# Designing a nanobody against a Family 53 carbohydrate-binding module

The target is a starch/carbohydrate-binding module (Family 53) from Eubacteriales.

Target sequence, possibly a single domain of the protein: MNGGKYAQYGVYCNPEVVEKGKVVNLTYEGILAQHGADRVFACIGYGPNTRWTDVSFIEMRKVGPQKFESQFAVTSKGNLNVAFKDSAGHWDNNNGQNYVFASK

Starting nanobody, numbered sequentially along the chain: EVQLLESGGGLVQPGGSLRLSCAASGRGFSLLLMAWFRQAPGKERELVSEIFVNGQILYADSVKGRFTISRDNSKNTLYLQMNSLKPEDTAVYYCNAVVIRGGRGLQYWGQGTLVTVSS

A model of the two together, with the target as the first chain:
Amino acid sequence: MNGGKYAQYGVYCNPEVVEKGKVVNLTYEGILAQHGADRVFACIGYGPNTRWTDVSFIEMRKVGPQKFESQFAVTSKGNLNVAFKDSAGHWDNNNGQNYVFASK
Amino acid sequence: EVQLLESGGGLVQPGGSLRLSCAASGRGFSLLLMAWFRQAPGKERELVSEIFVNGQILYADSVKGRFTISRDNSKNTLYLQMNSLKPEDTAVYYCNAVVIRGGRGLQYWGQGTLVTVSS
């Protein structure tokens, strides 16, 4: 994916505006991947970034040496909030602010 | 503030068992996961096991089949059952919680509990 809200962090969501019942493609090539993570998980939740609902963890598919992808259906109304972790307990959560994608 | 208090460490012979507990307290947060880490003298802290809020569990390869992580939601307590202990398991074990609070992802750590596996 070219450009996007978090392109400088290697995080992409397509489409960038999410809608309940629609599928999104999430791509990660951020700092965990750059530092050699062999497994990356997306932690996703919905609604206000202060209180996530419907939290789930999705193991992302490694599609290149520093690139991970996942496709999933949006299950809830509200913004999509995302943070990433590797299998060694390291997090990429955008300095605590997470990666937030607006909702229709 | 989230506070984490570990207990259950001690001295045990090789092949023995211990059960670690971590009591979590505090309000105003949404929990994402809880985990056990360990740090042996002269080594980097390493992930032992974690349990996600949705019930998924991960184990480090070095402990698979010997350790079991669990959580009692009613008591807000994390457990680590450690069986078939080896001298290599000697370490300080730390409880970790990752939460959302005030729009930020935060990590909290306990003070640690020492496990020594020695004859």
């Amino acid at each position: 994916m070219n450009g996007g809200k978090y392109a400088q962090y290697g995080v992409y969501c397509n489409p960038e505006v999410v809608e309940k019942g629609k599928v999104v493609n999430l791509t990660y090539e951020g700092i965990l991947a750059q530092h050699g993570a062999d497994r990356v998980f997306a932690c996703i939740g919905y609604g206000p970034n202060t209180r996530w609902t419907d939290v789930s963890f999705i193991e992302m598919r490694k599609v290149g040496p520093q690139k991970f992808e996942s496709q999933f259906a949006v299950t809830s109304k509200g913004n999509l909030n995302v943070a990433f972790k590797d299998s060694a307990g390291h997090w990429d959560n955008n300095n605590g602010q997470n990666y937030v994608f607006a909702s229709k | 503030e989230v506070q984490l208090l570990e207990s259950g460490g001690g001295l045990v012979q090789p092949g023995g068992s211990l059960r670690l507990s971590c009591a979590a307290s505090g309000r105003g947060f949404s929990l994402l996961l809880m985990a056990w880490f360990r740090q042996a003298p002269g080594k980097e802290r390493e992930l032992v096991s974690e349990i996600f809020v949705n019930g998924q569990i991960l184990y480090a390869d070095s402990v698979k089949g010997r350790f079991t992580i669990s959580r009692d939601n009613s008591k807000n307590t994390l457990y680590l059952q450690m069986n078939s202990l080896k001298p290599e398991d000697t370490a300080v074990y730390y409880c970790n919680a990752v939460v959302i609070r005030g729009g930020r992802g935060l990590q909290y750590w306990g003070q640690g509990t020492l496990v020594t596996v020695s004859s």

Every structure and every change in binding described here comes from computation, not from measurement.

## CDR3 and the target's G96

The first trial is G105L, and the starting design is the baseline, meaning the best design so far. The binder's G105, in CDR3, makes a backbone-to-backbone hydrogen bond with the target's G96. Can you tell whether the variant is predicted to lose or gain affinity relative to the baseline?

It gains predicted affinity, and G105L is carried forward. The hydrogen bond is not seen in this model, but the leucine packs against the target's W91 and N93. Glycine has no side chain to offer a tryptophan ring, so the benefit probably comes from burying nonpolar surface.

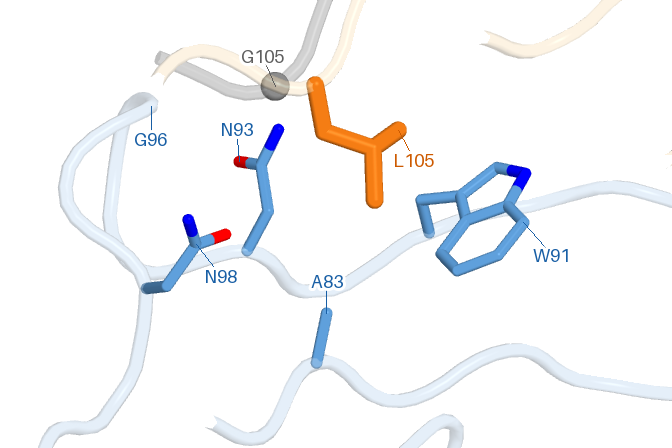
G105L near the target's W91, N93 and G96, with the old side chain in gray, the new one in orange and target residues in blue. Throughout, dashed lines are the polar contacts of just the one model drawn; the description keeps to bonds found in a majority of the models.

## Around the target's K85 and F41

In CDR2, the binder's E50 forms a salt bridge with K85, on a strand of the target. Is the E50W variant expected to gain or lose affinity compared with the baseline?

It loses a great deal of predicted affinity and is set aside. No reliable pose emerges, so there are no new contacts to inspect. Tryptophan cannot balance the lysine's charge, and its bulk may also be hard to accommodate.

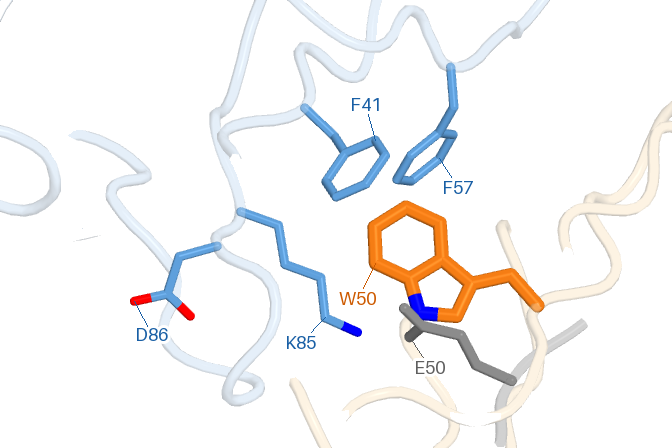
E50W with the target's F41, F57, K85 and D86.

E50T replaces the same partner of the target's K85 with a small, polar side chain. Is that a neutral change as far as predicted binding goes?

No, it is predicted to be highly detrimental, and again the binder's position is uncertain. Bulk cannot be the problem with threonine. What both substitutions remove is the negative charge, which suggests that the salt bridge anchors the complex.

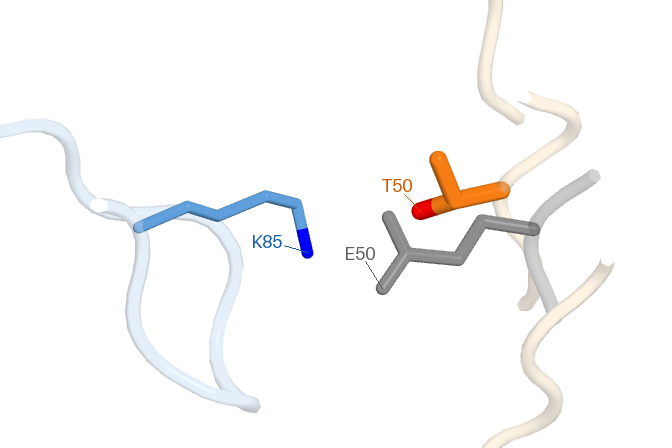
E50T beside the target's K85.

Also in CDR2, the binder's L58 rests against the target's F41, and L58F makes this a pair of aromatic rings. Would you expect the variant to lose or gain affinity relative to the baseline?

It loses affinity in the prediction, so leucine stays. The phenylalanine still packs on the target's F41, and the contacts alone do not explain the loss. Perhaps a flat ring fits this spot less well than a branched chain.

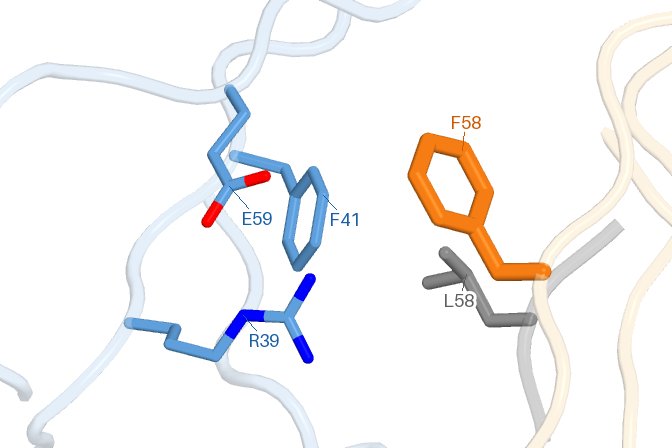
L58F with the target's R39, F41 and E59.

## CDR1, CDR3 and the target's tryptophans

The binder's L33, in CDR1, lies against the target's F57, K85 and W91. L33E puts an acid near that lysine. Does the variant gain or lose predicted affinity compared with the baseline?

Predicted affinity falls sharply, and the model settles on no convincing pose. The target's K85 already has the binder's E50 as a partner, and a second carboxylate would probably be costly to bury among aromatic rings.

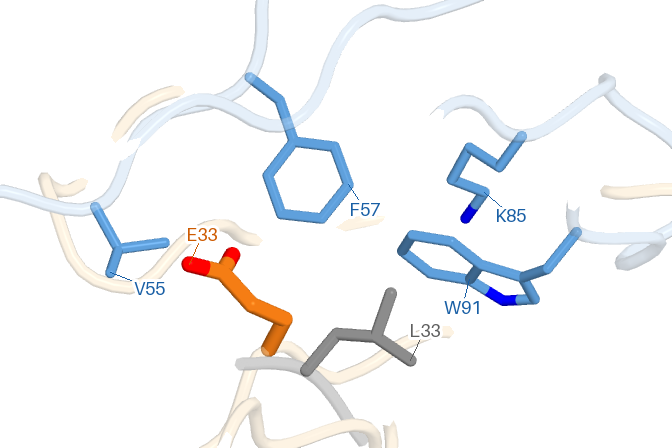
L33E among the target's V55, F57, K85 and W91.

L33T offers the target's F57, K85 and W91 a shorter, uncharged side chain in place of the leucine. Is this substitution neutral for predicted binding?

No, the computed effect is severely detrimental, with no dependable pose. Unwanted charge is therefore unlikely to be the whole story at this position. Threonine is probably too short and too polar to fill the space that leucine occupies.

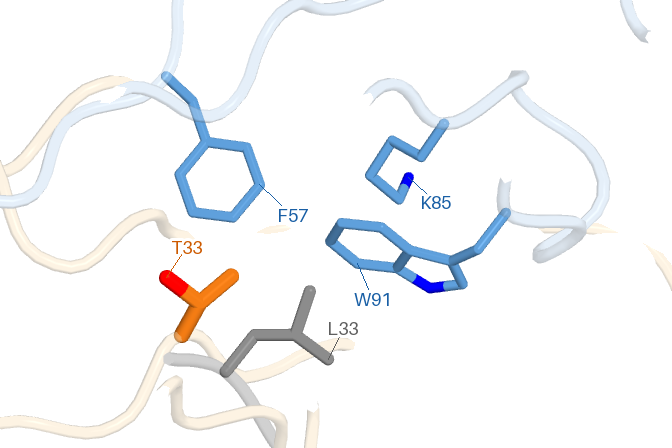
L33T with the target's F57, K85 and W91.

In CDR3, the binder's V98 packs against the target's W91, and V98A trims it to a methyl group. Can you say whether the variant should lose or gain affinity relative to the baseline?

It is predicted to gain affinity and becomes the baseline. Alanine only grazes the target's W91, but contacts shift elsewhere. The binder's F52 picks up the target's F41, its L58 reaches S87, and its Q56 hydrogen-bonds to E59. Meanwhile the binder's L32 and V53 leave the target's V55, and its L105 leaves N93. A smaller side chain may let the whole nanobody settle more comfortably.

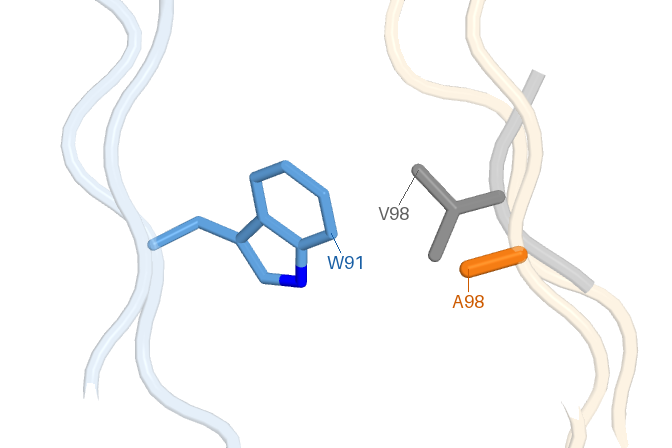
V98A next to the target's W91.

L33W enlarges the binder's leucine that contacts the target's F57, K85 and W91. Is this variant expected to gain or lose affinity compared with the baseline?

It suffers a large predicted loss, and its pose cannot be established. Tryptophan is amply hydrophobic but probably too big. With charged, smaller and larger replacements all faring badly, the site appears to select for both leucine's size and its nonpolar character.

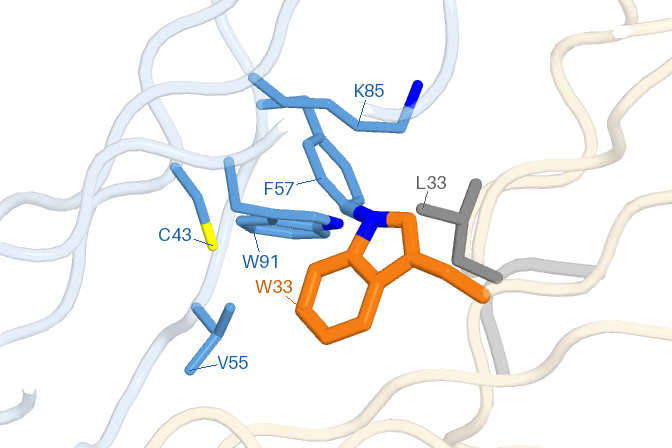
L33W among the target's C43, V55, F57, K85 and W91.

The binder's S30, in CDR1, has no consistent contact with the target. Is S30I a neutral change as far as predicted binding goes?

No, it is predicted to be beneficial, and it joins the baseline. The isoleucine brushes the target's W52 and V55, while the binder's neighboring L32 now packs on C43, W52 and V55. Hydrogen bonds from the binder's Q56 to the target's E59, and from its G103 backbone to the target's N98, disappear. Since the isoleucine's own contact is light, it may help mainly by seating CDR1 on this hydrophobic patch.

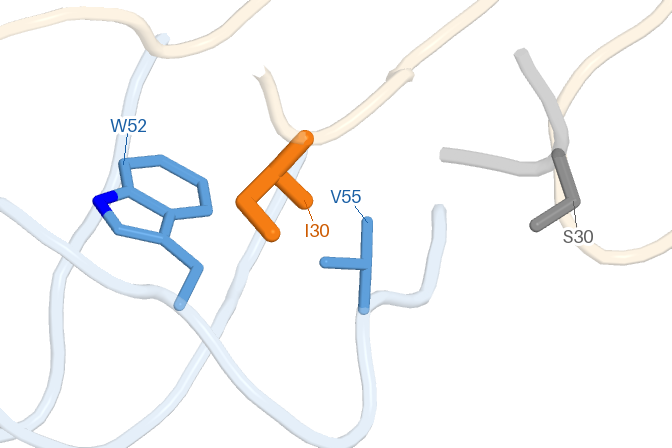
S30I near the target's W52 and V55, with the old binder laid onto the new pose.

## Across the binding loops

F52L/G103S changes two loops at once. The binder's F52, in CDR2, packs on the target's F41, F57 and K85, while its G103, in CDR3, lightly touches N49, T50, G96 and Q97. Can you tell whether the variant is predicted to lose or gain affinity relative to the baseline?

It loses heavily in the prediction, and neither substitution is kept. The leucine retains only the target's F57. The serine packs against the target's N49 and hydrogen-bonds to it through its own backbone. Lost aromatic packing is a plausible cause, but so is lost glycine flexibility, and this trial cannot separate them.

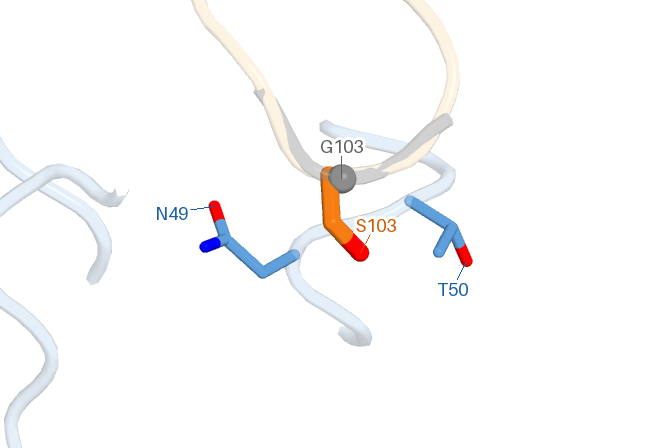
G103S beside the target's N49 and T50.

The binder's L32 contacts the target's C43, W52 and V55, and L32V shortens it by one carbon. Does the variant gain or lose predicted affinity compared with the baseline?

It loses predicted affinity by a wide margin. Valine keeps the target's C43 but trades W52 and V55 for F57 and W91. The binder's I30 also gains the target's R51, and its L105 backbone bonds to N93, yet these do not compensate. Leucine's reach toward the target's W52 and V55 seems to matter.

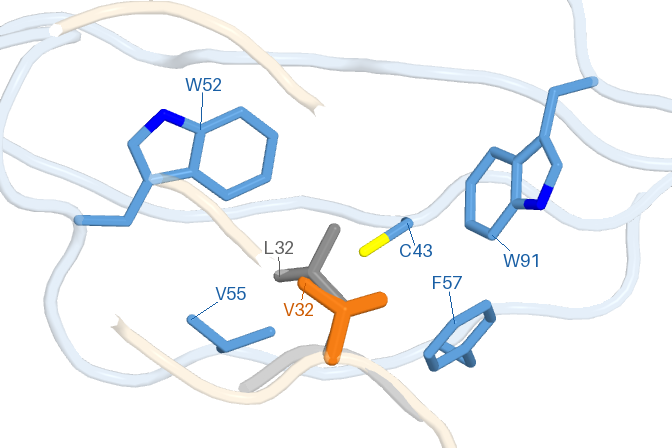
L32V among the target's C43, W52, V55, F57 and W91.

L58M gives the binder a flexible, unbranched side chain where leucine meets the target's F41. Is this neutral for predicted binding?

No, it is computed to be detrimental, and the baseline stands. Methionine still packs on the target's F41, while the binder's N54 gains contact with the target's S56 and its L105 backbone bonds to N93. These contacts do not account for the decline. As with phenylalanine, the shape may simply fit less well than leucine's.

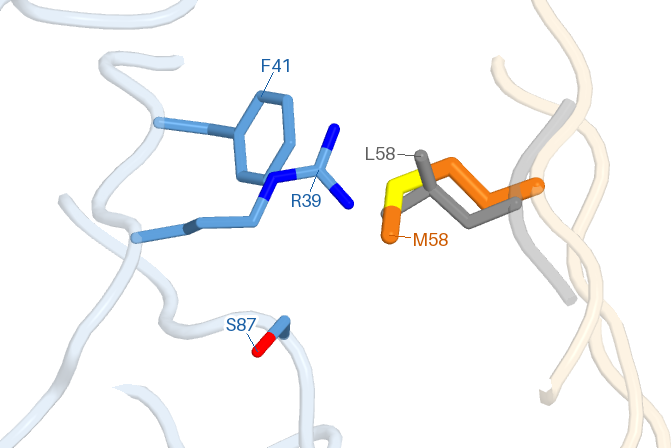
L58M with the target's R39, F41 and S87.

E50P/L58Y replaces both the binder's salt-bridge partner for the target's K85 and its leucine against the target's F41. Would you expect a loss or a gain of affinity relative to the baseline?

The prediction is a steep loss, with no trustworthy pose. Blame cannot be divided, although other replacements at each position also did harm. Proline removes the charge and may distort the backbone, while tyrosine may share phenylalanine's apparent misfit.

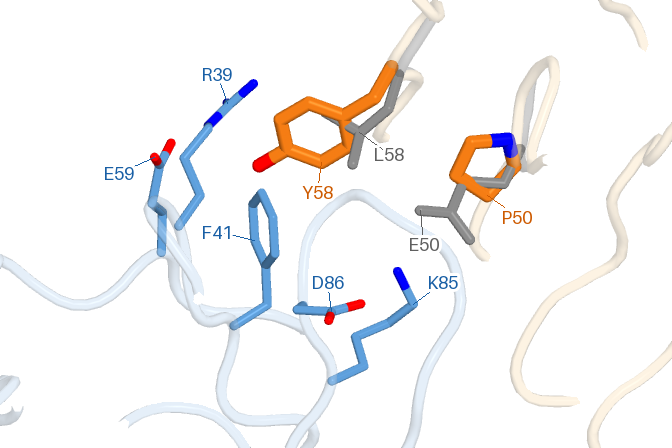
E50P/L58Y near the target's F41 and K85, with the variant laid onto the earlier design's pose.

## The target's V55–F57 strand and the W91 patch

The binder's N54, in CDR2, makes only glancing contact with the target's V55, S56 and F57. Is N54F expected to gain or lose affinity compared with the baseline?

It loses much of its predicted affinity and is dropped. The ring does pack on the target's D54, V55 and S56. The binder's I30 also gains the target's R51 and W52, and its L105 backbone bonds to N93. More contact is not necessarily better: the ring may cover polar groups that it cannot hydrogen-bond to.

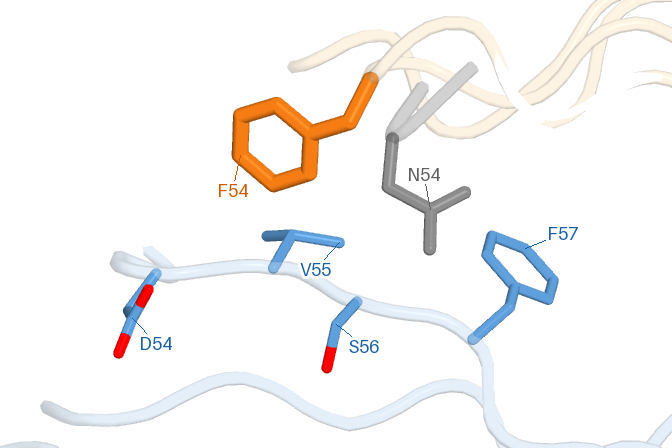
N54F along the target's D54, V55, S56 and F57.

In the current baseline, the binder's L105 packs on the target's W91 and N93 and shows the backbone hydrogen bond with G96. Is L105F a neutral change as far as predicted binding goes?

Yes, it is predicted to be about neutral, so leucine remains. Phenylalanine preserves those interactions and adds packing on the target's A83 and G96. The site seems to welcome a sizable hydrophobic group, with no evident reward for going beyond leucine.

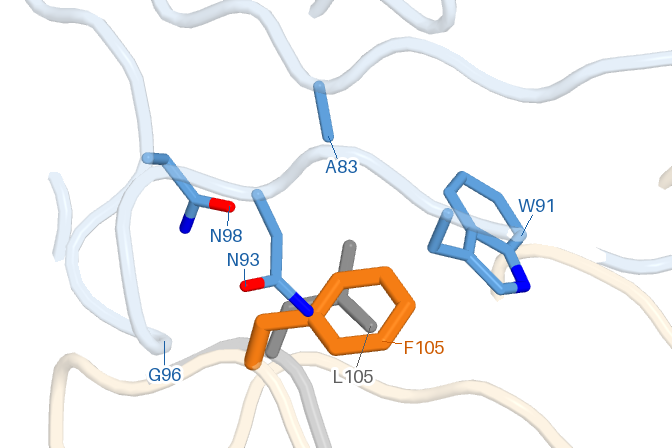
L105F with the target's A83, W91, N93 and G96.

F29Y/N54R alters the binder's F29, a CDR1 residue with no lasting target contact, and its N54, which skims the target's V55, S56 and F57. Can you say whether the variant should lose or gain affinity relative to the baseline?

It gains predicted affinity, and both substitutions are carried forward. The tyrosine likewise makes no lasting contact. The arginine packs on the target's S56 and hydrogen-bonds to the backbone of V55. That bond is an attractive explanation, but neither substitution is tested alone, and the tyrosine could act indirectly on CDR1.

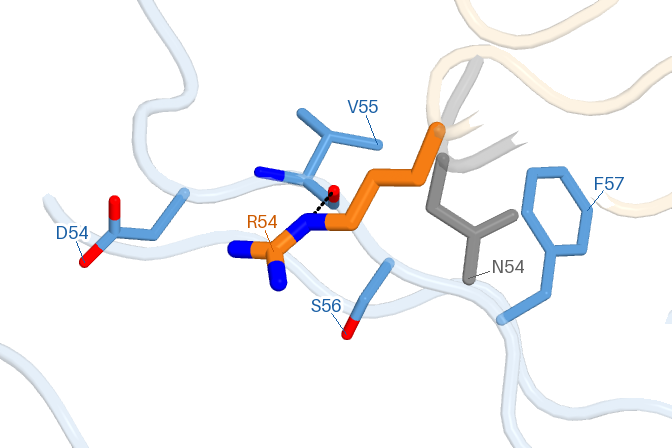
N54R along the target's D54, V55, S56 and F57.

R54D reverses the charge of the binder residue that touches the target's S56 and bonds to its V55 backbone. Does the variant gain or lose predicted affinity compared with the baseline?

Neither: predicted affinity is roughly conserved, and arginine stays. Aspartate still packs on the target's S56 but bonds to the backbone of F57, as the binder's Q56 now does too. Hydrogen bonding to this strand therefore seems to matter more than the sign of the charge.

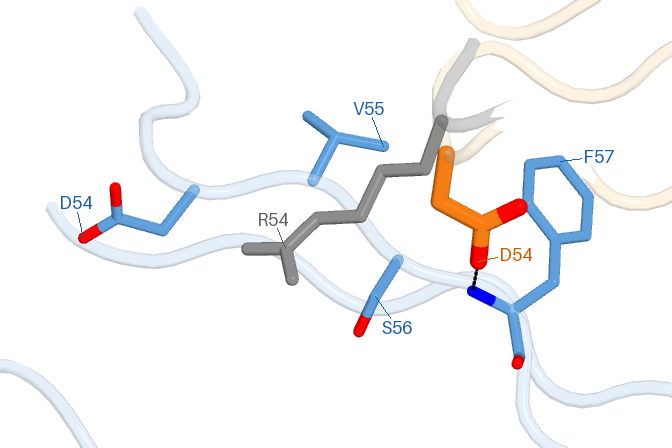
R54D along the target's D54, V55, S56 and F57.

## What this target wants from a binder

The best design carries F29Y/S30I/N54R/V98A/G105L. It is predicted to bind far better than the starting nanobody, with a confidently modelled interface.

Its sequence: EVQLLESGGGLVQPGGSLRLSCAASGRGYILLLMAWFRQAPGKERELVSEIFVRGQILYADSVKGRFTISRDNSKNTLYLQMNSLKPEDTAVYYCNAAVIRGGRLLQYWGQGTLVTVSS

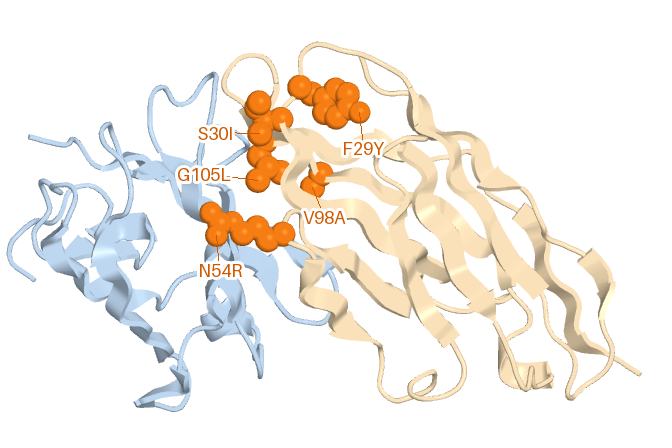
The whole final complex, with the target in pale blue, the binder in pale orange and side chains that differ from the start as orange spheres.

The predictions favor a salt bridge set within closely fitted hydrophobic packing. The binder's E50 should face the target's K85, with its L33 against F57, K85 and W91, and its L32 against C43, W52 and V55. Leucine is also preferred at binder position 58, against the target's F41. The binder's F52 spans the target's F41, F57 and K85 and is worth keeping, though it was never changed alone.

Near the target's W91, the models prefer alanine to valine at binder position 98, and leucine or phenylalanine at 105. They favor isoleucine over serine at 30. At 54, with Y29 present, arginine and aspartate serve about equally, each bonding to the target's backbone.

The predictions argue against removing the charge at binder position 50, shortening L32, changing the size or polarity of L33, and placing phenylalanine at 54 or 58 or methionine at 58. On this surface, fit appears to count for more than added contact.